Target sequence, the plasmid stabilization protein ParE from Planctomycetia: MSLRALMTPRADADIDAQVMWLARQSTDVASQFFDAVRSTIEEIVTNPESGTTWESDDLMEAVSSVQYRKVHRFPKHLVFYATRPDHIRILRVLHGARNITASMTQDD

Starting sequence, an 87-residue minibinder: MSEEERRSLKELLEIYEKYREYVEDPEKILKLLEDEDEKEMVAQGLRFLKKVVESPDAPKLAAKYIYLFLALAQWLKEIEAEAAARQ

Computed backbone of the complex, before any changes:
Amino acid sequence: MSLRALMTPRADADIDAQVMWLARQSTDVASQFFDAVRSTIEEIVTNPESGTTWESDDLMEAVSSVQYRKVHRFPKHLVFYATRPDHIRILRVLHGARNITASMTQDD
Amino acid sequence: MSEEERRSLKELLEIYEKYREYVEDPEKILKLLEDEDEKEMVAQGLRFLKKVVESPDAPKLAAKYIYLFLALAQWLKEIEAEAAARQ
């Protein structure tokens, strides 16, 4: 019996924004992304200990109930989650691709 | 050093320089959050960023983890934007 995933409002908004952005480019890709996020969350609830803390070696003290996993088939998207005794909190779904850094390079 | 390592290190250092004040004093950004799990996750990201920048293996670690730091940068930017919208 898997734990239940509870979506935070921010995580829902993250997913909606990414789906909408992708759909302007390709509705097929947007649908695939949505399915991949759901599949990833299903894997998290089945096996929550399989996630990664921010650092898996000795560079950080990463003993924490907060972890992340890469989105299936979209590995530059990350699901950040917290494990609780009887449920999983999905905190954020963020994109770590370089092409989103346009707003970080807006000077010049 | 590989081309990917050089590129990733440059990006890592740019992120570090942009958010240095939060790396040095995390409470400046954490105080803008209400969710304790979100605070813990962001705090861990800032500590990891500092450790990678200070590591003698920084280029290799940057290449391995740059997408995590790009996600952290997005997170920090959104926290700032939400705080500004509340003003």

The site centred on ParE's hydrophobic Trp54, Val66, Leu78, Phe80, Leu91 and Leu94, accompanied by arginines 10, 84, 89, 92 and 98. Binder helices 3 and 4 covered most of it, while helix 1 reached ParE Arg98. All structures were computer models, and their effects on binding were calculated rather than measured. Substitutions were made in the best binder so far, termed the template.

The first design changed arginine 7 to proline and glutamate 11 to phenylalanine, leaving predicted binding essentially unchanged. Helix 1 lost its salt bridges to ParE Arg98, while the phenylalanine settled against ParE Ile100 and Met104, perhaps in compensation. The starting sequence remained the template.

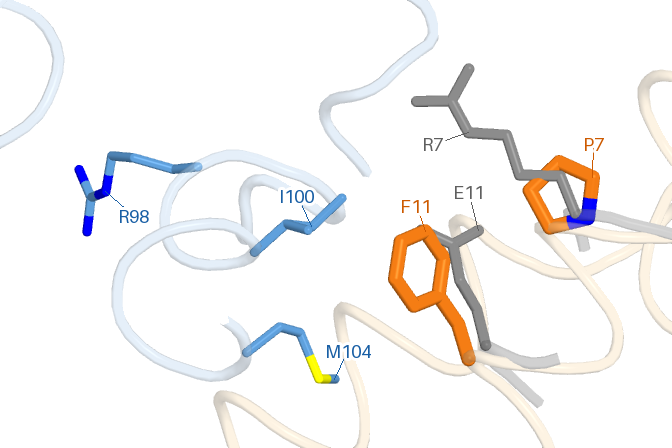
Binder arginine 7 to proline and glutamate 11 to phenylalanine (old side chains gray, new orange), with ParE Arg98, Ile100 and Met104 (blue). Dashes in these pictures mark polar contacts in a single prediction; the discussion ignores those that don't recur across predictions.

Changing lysine 18 to glutamate and leucine 70 to glycine gave a better predicted binder. In helix 1, Glu18 formed a salt bridge with ParE Arg98, where the lysine had lacked a stable partner. In helix 4, Gly70 gave up packing against ParE Gly96 and Arg98. Charge pairing or the vacated space may have helped, and both substitutions entered the template.

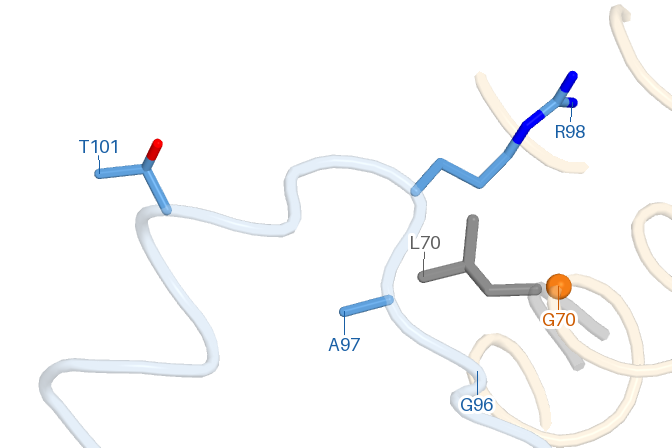
Binder leucine 70 to glycine, with ParE Gly96, Ala97 and Arg98.

With arginine 47 to tyrosine and tyrosine 65 to glutamate, predicted affinity was about the same. Previously unengaged, binder position 47 now lay against ParE Met60, and binder Glu65 turned a marginal contact with ParE Tyr68 into a hydrogen bond. These additions brought no evident benefit and were not kept.

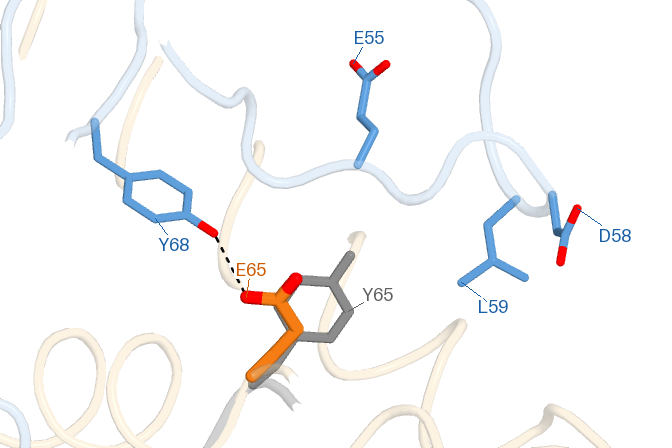
Binder tyrosine 65 to glutamate, with ParE Glu55, Asp58 and Tyr68.

Lysine 64 to leucine, tyrosine 67 to proline, glycine 70 to arginine and alanine 71 to serine were together predicted to weaken binding greatly. Salt bridges from binder Lys64 to ParE Glu55 and binder Glu18 to ParE Arg98 disappeared, and the new arginine sat near that same positively charged Arg98. The proline lost the tyrosine's packing against ParE Lys76 and Ala97 and may have distorted helix 4.

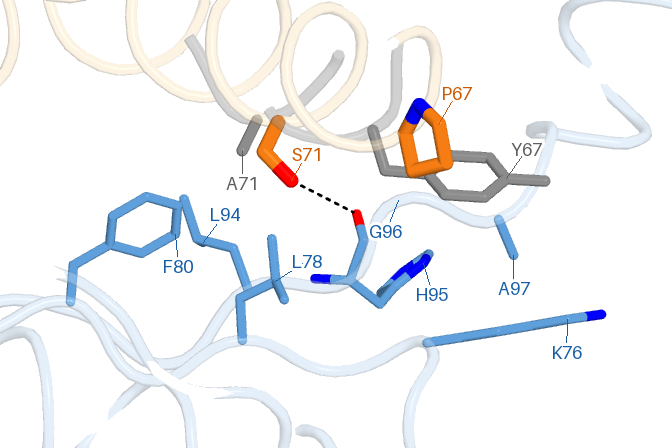
Binder tyrosine 67 to proline and alanine 71 to serine, with ParE Lys76, Phe80, Leu94 and Gly96.

A design combining aspartate 35 to asparagine, aspartate 37 to glutamate, arginine 47 to asparagine and glutamate 82 to aspartate underperformed markedly in silico. The exchanged acids kept their salt bridges, but neutral Asn35, in a binder loop, no longer paired with ParE Arg89. Packing against ParE Val66, Gln67 and Phe80 also thinned, so several losses could have contributed.

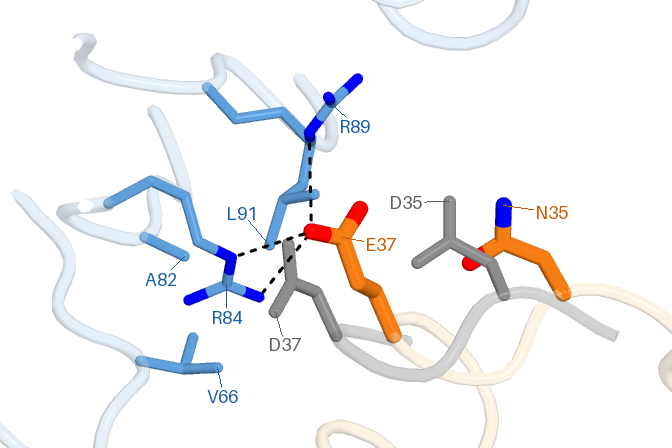
Binder aspartate 35 to asparagine and aspartate 37 to glutamate, with ParE Arg84, Arg89 and Leu91.

After isoleucine 15 to valine, aspartate 35 to isoleucine, glutamate 78 to tyrosine and glutamate 82 to glutamine, predicted affinity was far lower. The binder shifted, its shorter valine no longer reached ParE Arg98, and the replaced acids' salt bridges to ParE Arg89, Arg92 and Arg10 were gone. Removing so much negative charge probably suited this basic surface poorly.

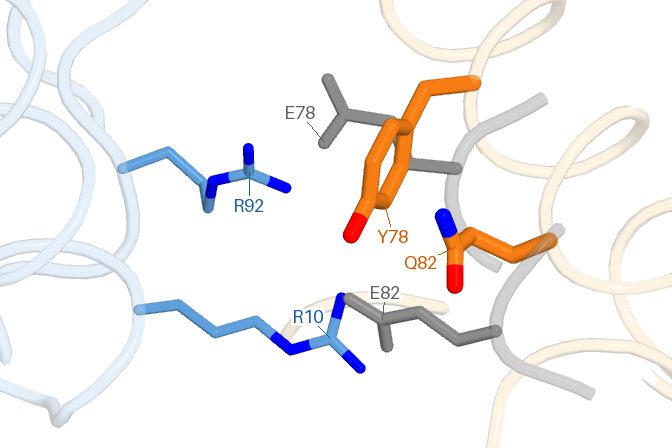
Binder glutamate 78 to tyrosine and glutamate 82 to glutamine, with ParE Arg10 and Arg92.

Glutamate 11 to lysine, methionine 41 to glycine, lysine 64 to glycine and glutamate 78 to arginine produced a much poorer predicted binder. It could not be placed reliably on the target. In the template, Met41 had rested on ParE Val66, Gln67 and Phe80, and Lys64 and Glu78 had paired with ParE Glu55 and Arg92. Glycines and a reversed charge were unlikely to sustain those interactions.

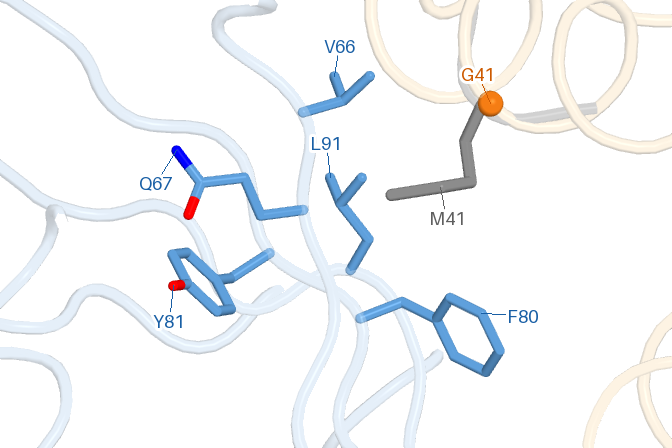
Binder methionine 41 to glycine, superimposed on the template's pose, with ParE Val66, Gln67 and Phe80.

Tyrosine 65 to lysine and glutamine 74 to isoleucine made little difference to predicted binding. Binder position 65 stayed peripheral, and the isoleucine only grazed ParE Leu94, against which the glutamine had packed. Both helix 4 positions appeared tolerant, and the template was retained.

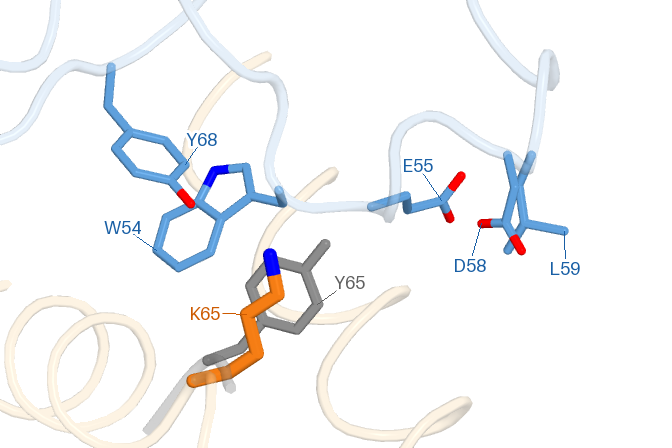
Binder tyrosine 65 to lysine, with ParE Trp54, Glu55 and Tyr68.

For glutamate 11 to alanine with glutamine 74 to glutamate, predicted affinity roughly matched the template's. Binder position 11 remained marginal, while Glu74 left ParE Leu94 for a salt bridge to ParE Arg98 and a hydrogen bond to the adjacent Asn99. Binder Glu18 lost its own bridge to that arginine, suggesting an even exchange. Neither substitution was adopted.

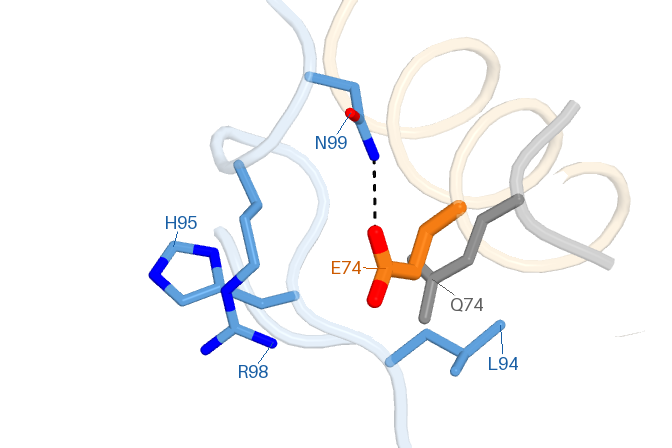
Binder glutamine 74 to glutamate, with ParE Leu94, Arg98 and Asn99.

Changing glutamate 18 to isoleucine, methionine 41 to glutamine, tyrosine 65 to isoleucine and glutamate 78 to proline sharply reduced predicted binding. No dependable arrangement of the complex emerged. Plausible causes included removal of the acids facing ParE Arg98 and Arg92, a polar amide where methionine had met hydrophobic residues, and a proline within helix 4.

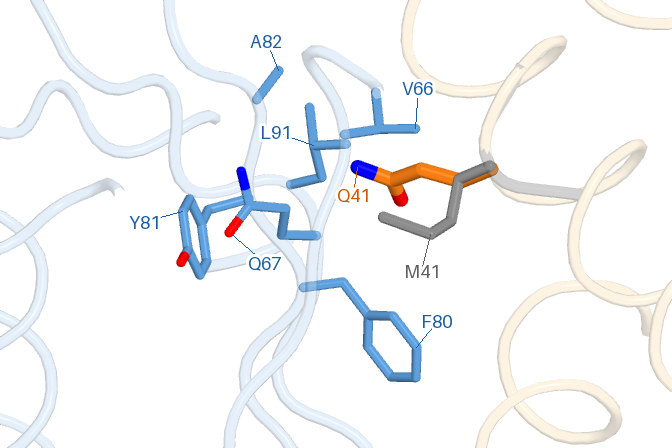
Binder methionine 41 to glutamine, overlaid on the template's pose, with ParE Val66, Gln67 and Phe80.

The design with aspartate 37 to glutamate, methionine 41 to leucine, tyrosine 67 to isoleucine and glutamine 74 to arginine underperformed in silico. The glutamate, leucine and isoleucine preserved most earlier contacts, while the arginine traded packing against ParE Leu94 for a hydrogen bond to the backbone of ParE His95. The contacts did not clearly explain the decline.

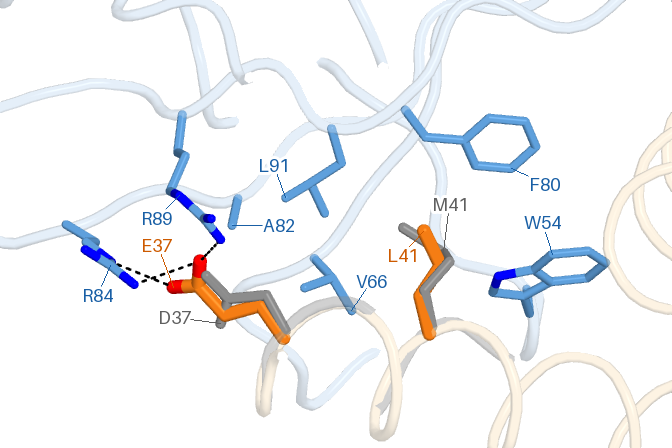
Binder aspartate 37 to glutamate and methionine 41 to leucine, with ParE Trp54, Phe80, Arg84 and Arg89.

Glutamate 11 to aspartate and glutamate 38 to arginine were predicted to weaken binding substantially. Binder Asp11 gained a salt bridge to ParE Arg98, but position 38, previously without a lasting contact, now brushed ParE Thr8, Arg10 and Leu91. Positive charge near that arginine may have been unfavorable. Binder Met41 also lost contact with ParE Gln67.

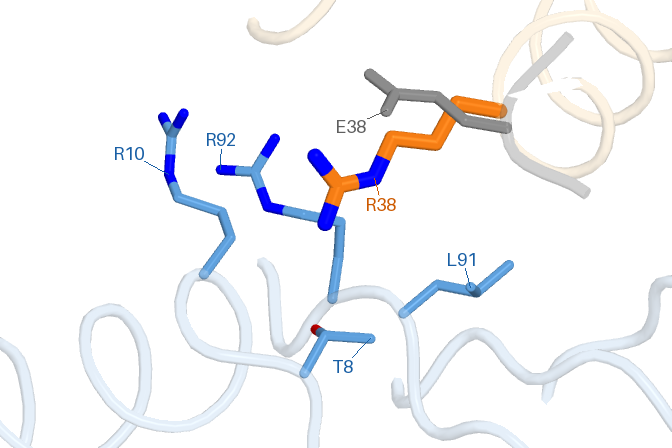
Binder glutamate 38 to arginine, with ParE Thr8, Arg10 and Leu91.

With glutamate 11 to leucine and aspartate 37 to serine, predicted affinity was much lower. The serine still touched ParE Leu91 but could not replace the aspartate's salt bridges to ParE Arg84 and Arg89, a likely cost. The leucine reached ParE Met104, while binder Ile15 and Glu18 disengaged from ParE Arg98, which may also have mattered.

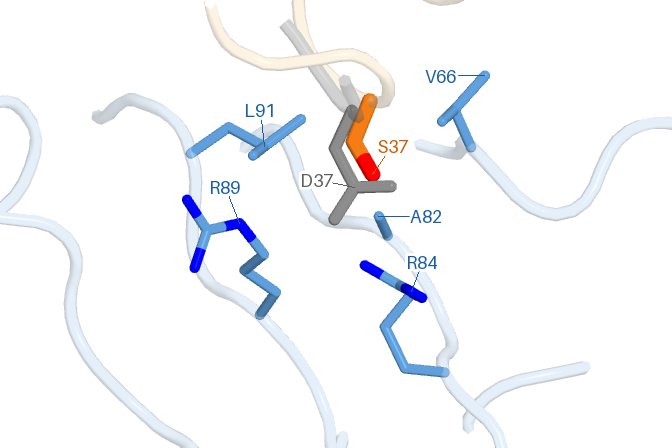
Binder aspartate 37 to serine, with ParE Arg84, Arg89 and Leu91.

Glutamine 44 to glutamate and alanine 71 to serine yielded a poorer predicted binder. The glutamate kept a hydrogen bond to ParE Ser64 and added packing against ParE Trp54, and the serine sat against ParE Phe80 and Leu94 as alanine had. With contacts preserved, the penalty may have come from placing more polar groups against hydrophobic surfaces.

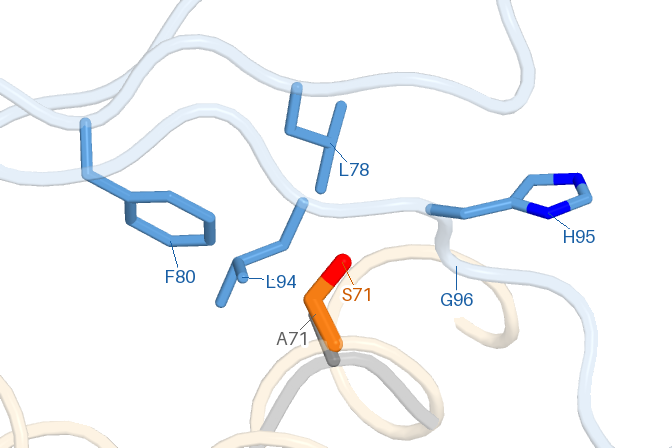
Binder alanine 71 to serine, with ParE Leu78, Phe80 and Leu94.

Glutamine 44 to methionine, glycine 45 to leucine, arginine 47 to lysine and lysine 51 to serine, all in helix 3, improved predicted binding. The methionine replaced a hydrogen bond to ParE Ser64 with packing against that residue and ParE Trp54, and the leucine just reached ParE Phe80. Binder Lys47 stayed unengaged, and Ser51 lacked the lysine's hydrogen bond to the backbone of ParE Leu59. Better hydrophobic coverage may explain the gain, although no substitution was tested alone. All four entered the template.

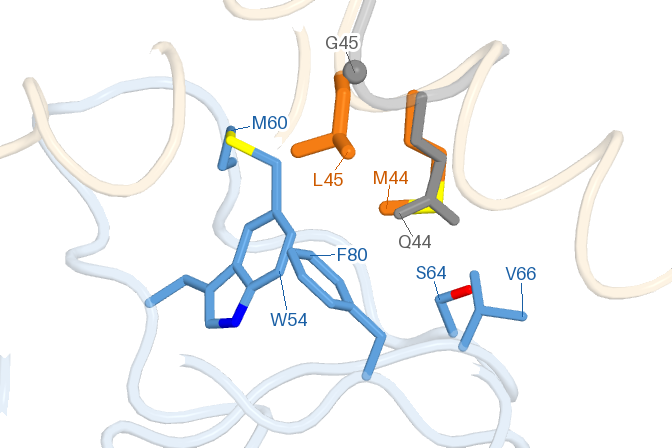
Binder glutamine 44 to methionine and glycine 45 to leucine, with ParE Trp54, Ser64 and Phe80.

Following glutamate 40 to alanine, leucine 45 to aspartate, alanine 71 to arginine and tryptophan 75 to asparagine, predicted binding was greatly reduced. The binder adopted a different pose, with its Asp45 bridging to ParE Arg10 and Arg92. Its position 40 left ParE Ser64 and Val66, and positions 71 and 75 no longer covered ParE Phe80 and Leu94. The new salt bridges apparently could not offset that loss.

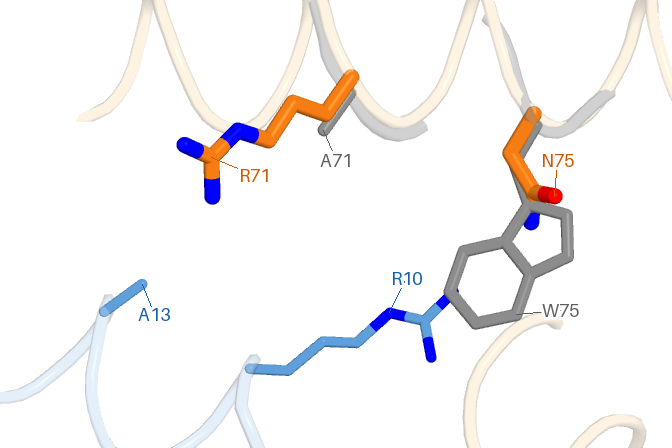
Binder alanine 71 to arginine and tryptophan 75 to asparagine, with the template overlaid on the new pose beside ParE Arg10 and Ala13.

The best design overall carried lysine 18 to glutamate, glutamine 44 to methionine, glycine 45 to leucine, arginine 47 to lysine, lysine 51 to serine and leucine 70 to glycine. It far outperformed the starting sequence in silico, and its interface was modelled with confidence.

Final sequence: MSEEERRSLKELLEIYEEYREYVEDPEKILKLLEDEDEKEMVAMLLKFLKSVVESPDAPKLAAKYIYLFGALAQWLKEIEAEAAARQ

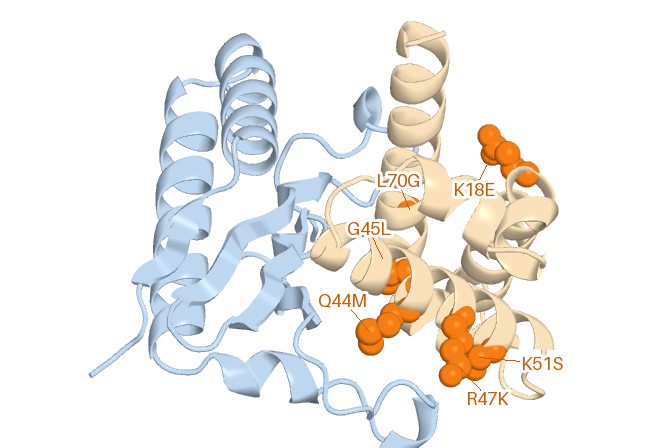
The final complex, with ParE pale blue, the binder pale orange and side chains that differ from the start as orange spheres.

Taken together, the predictions favored a hydrophobic centre flanked by acids, although grouped substitutions left each residue's role an inference. In the centre, binder Met41, Met44, Leu68, Ala71 and Trp75 covered ParE Trp54, Val66, Leu78, Phe80 and Leu94, suggesting large nonpolar side chains with a small one at position 71. Binder Tyr67 extended this packing to ParE Lys76, Gly96 and Ala97. Around it, binder Asp35 and Asp37 engaged ParE Arg89, the latter also reaching ParE Arg84. Binder Glu78 and Glu82 served the patch formed by ParE Arg10 and Arg92, and binder Glu18 paired with ParE Arg98.

Binder positions 11, 47, 65 and 74 accepted varied side chains in some designs, but extra contacts there brought no clear predicted gain. The predictions disfavored designs that removed the acids at binder positions 35, 37, 78 or 82, put arginine at 38 or 70, made the centre more polar, or introduced proline into helix 4.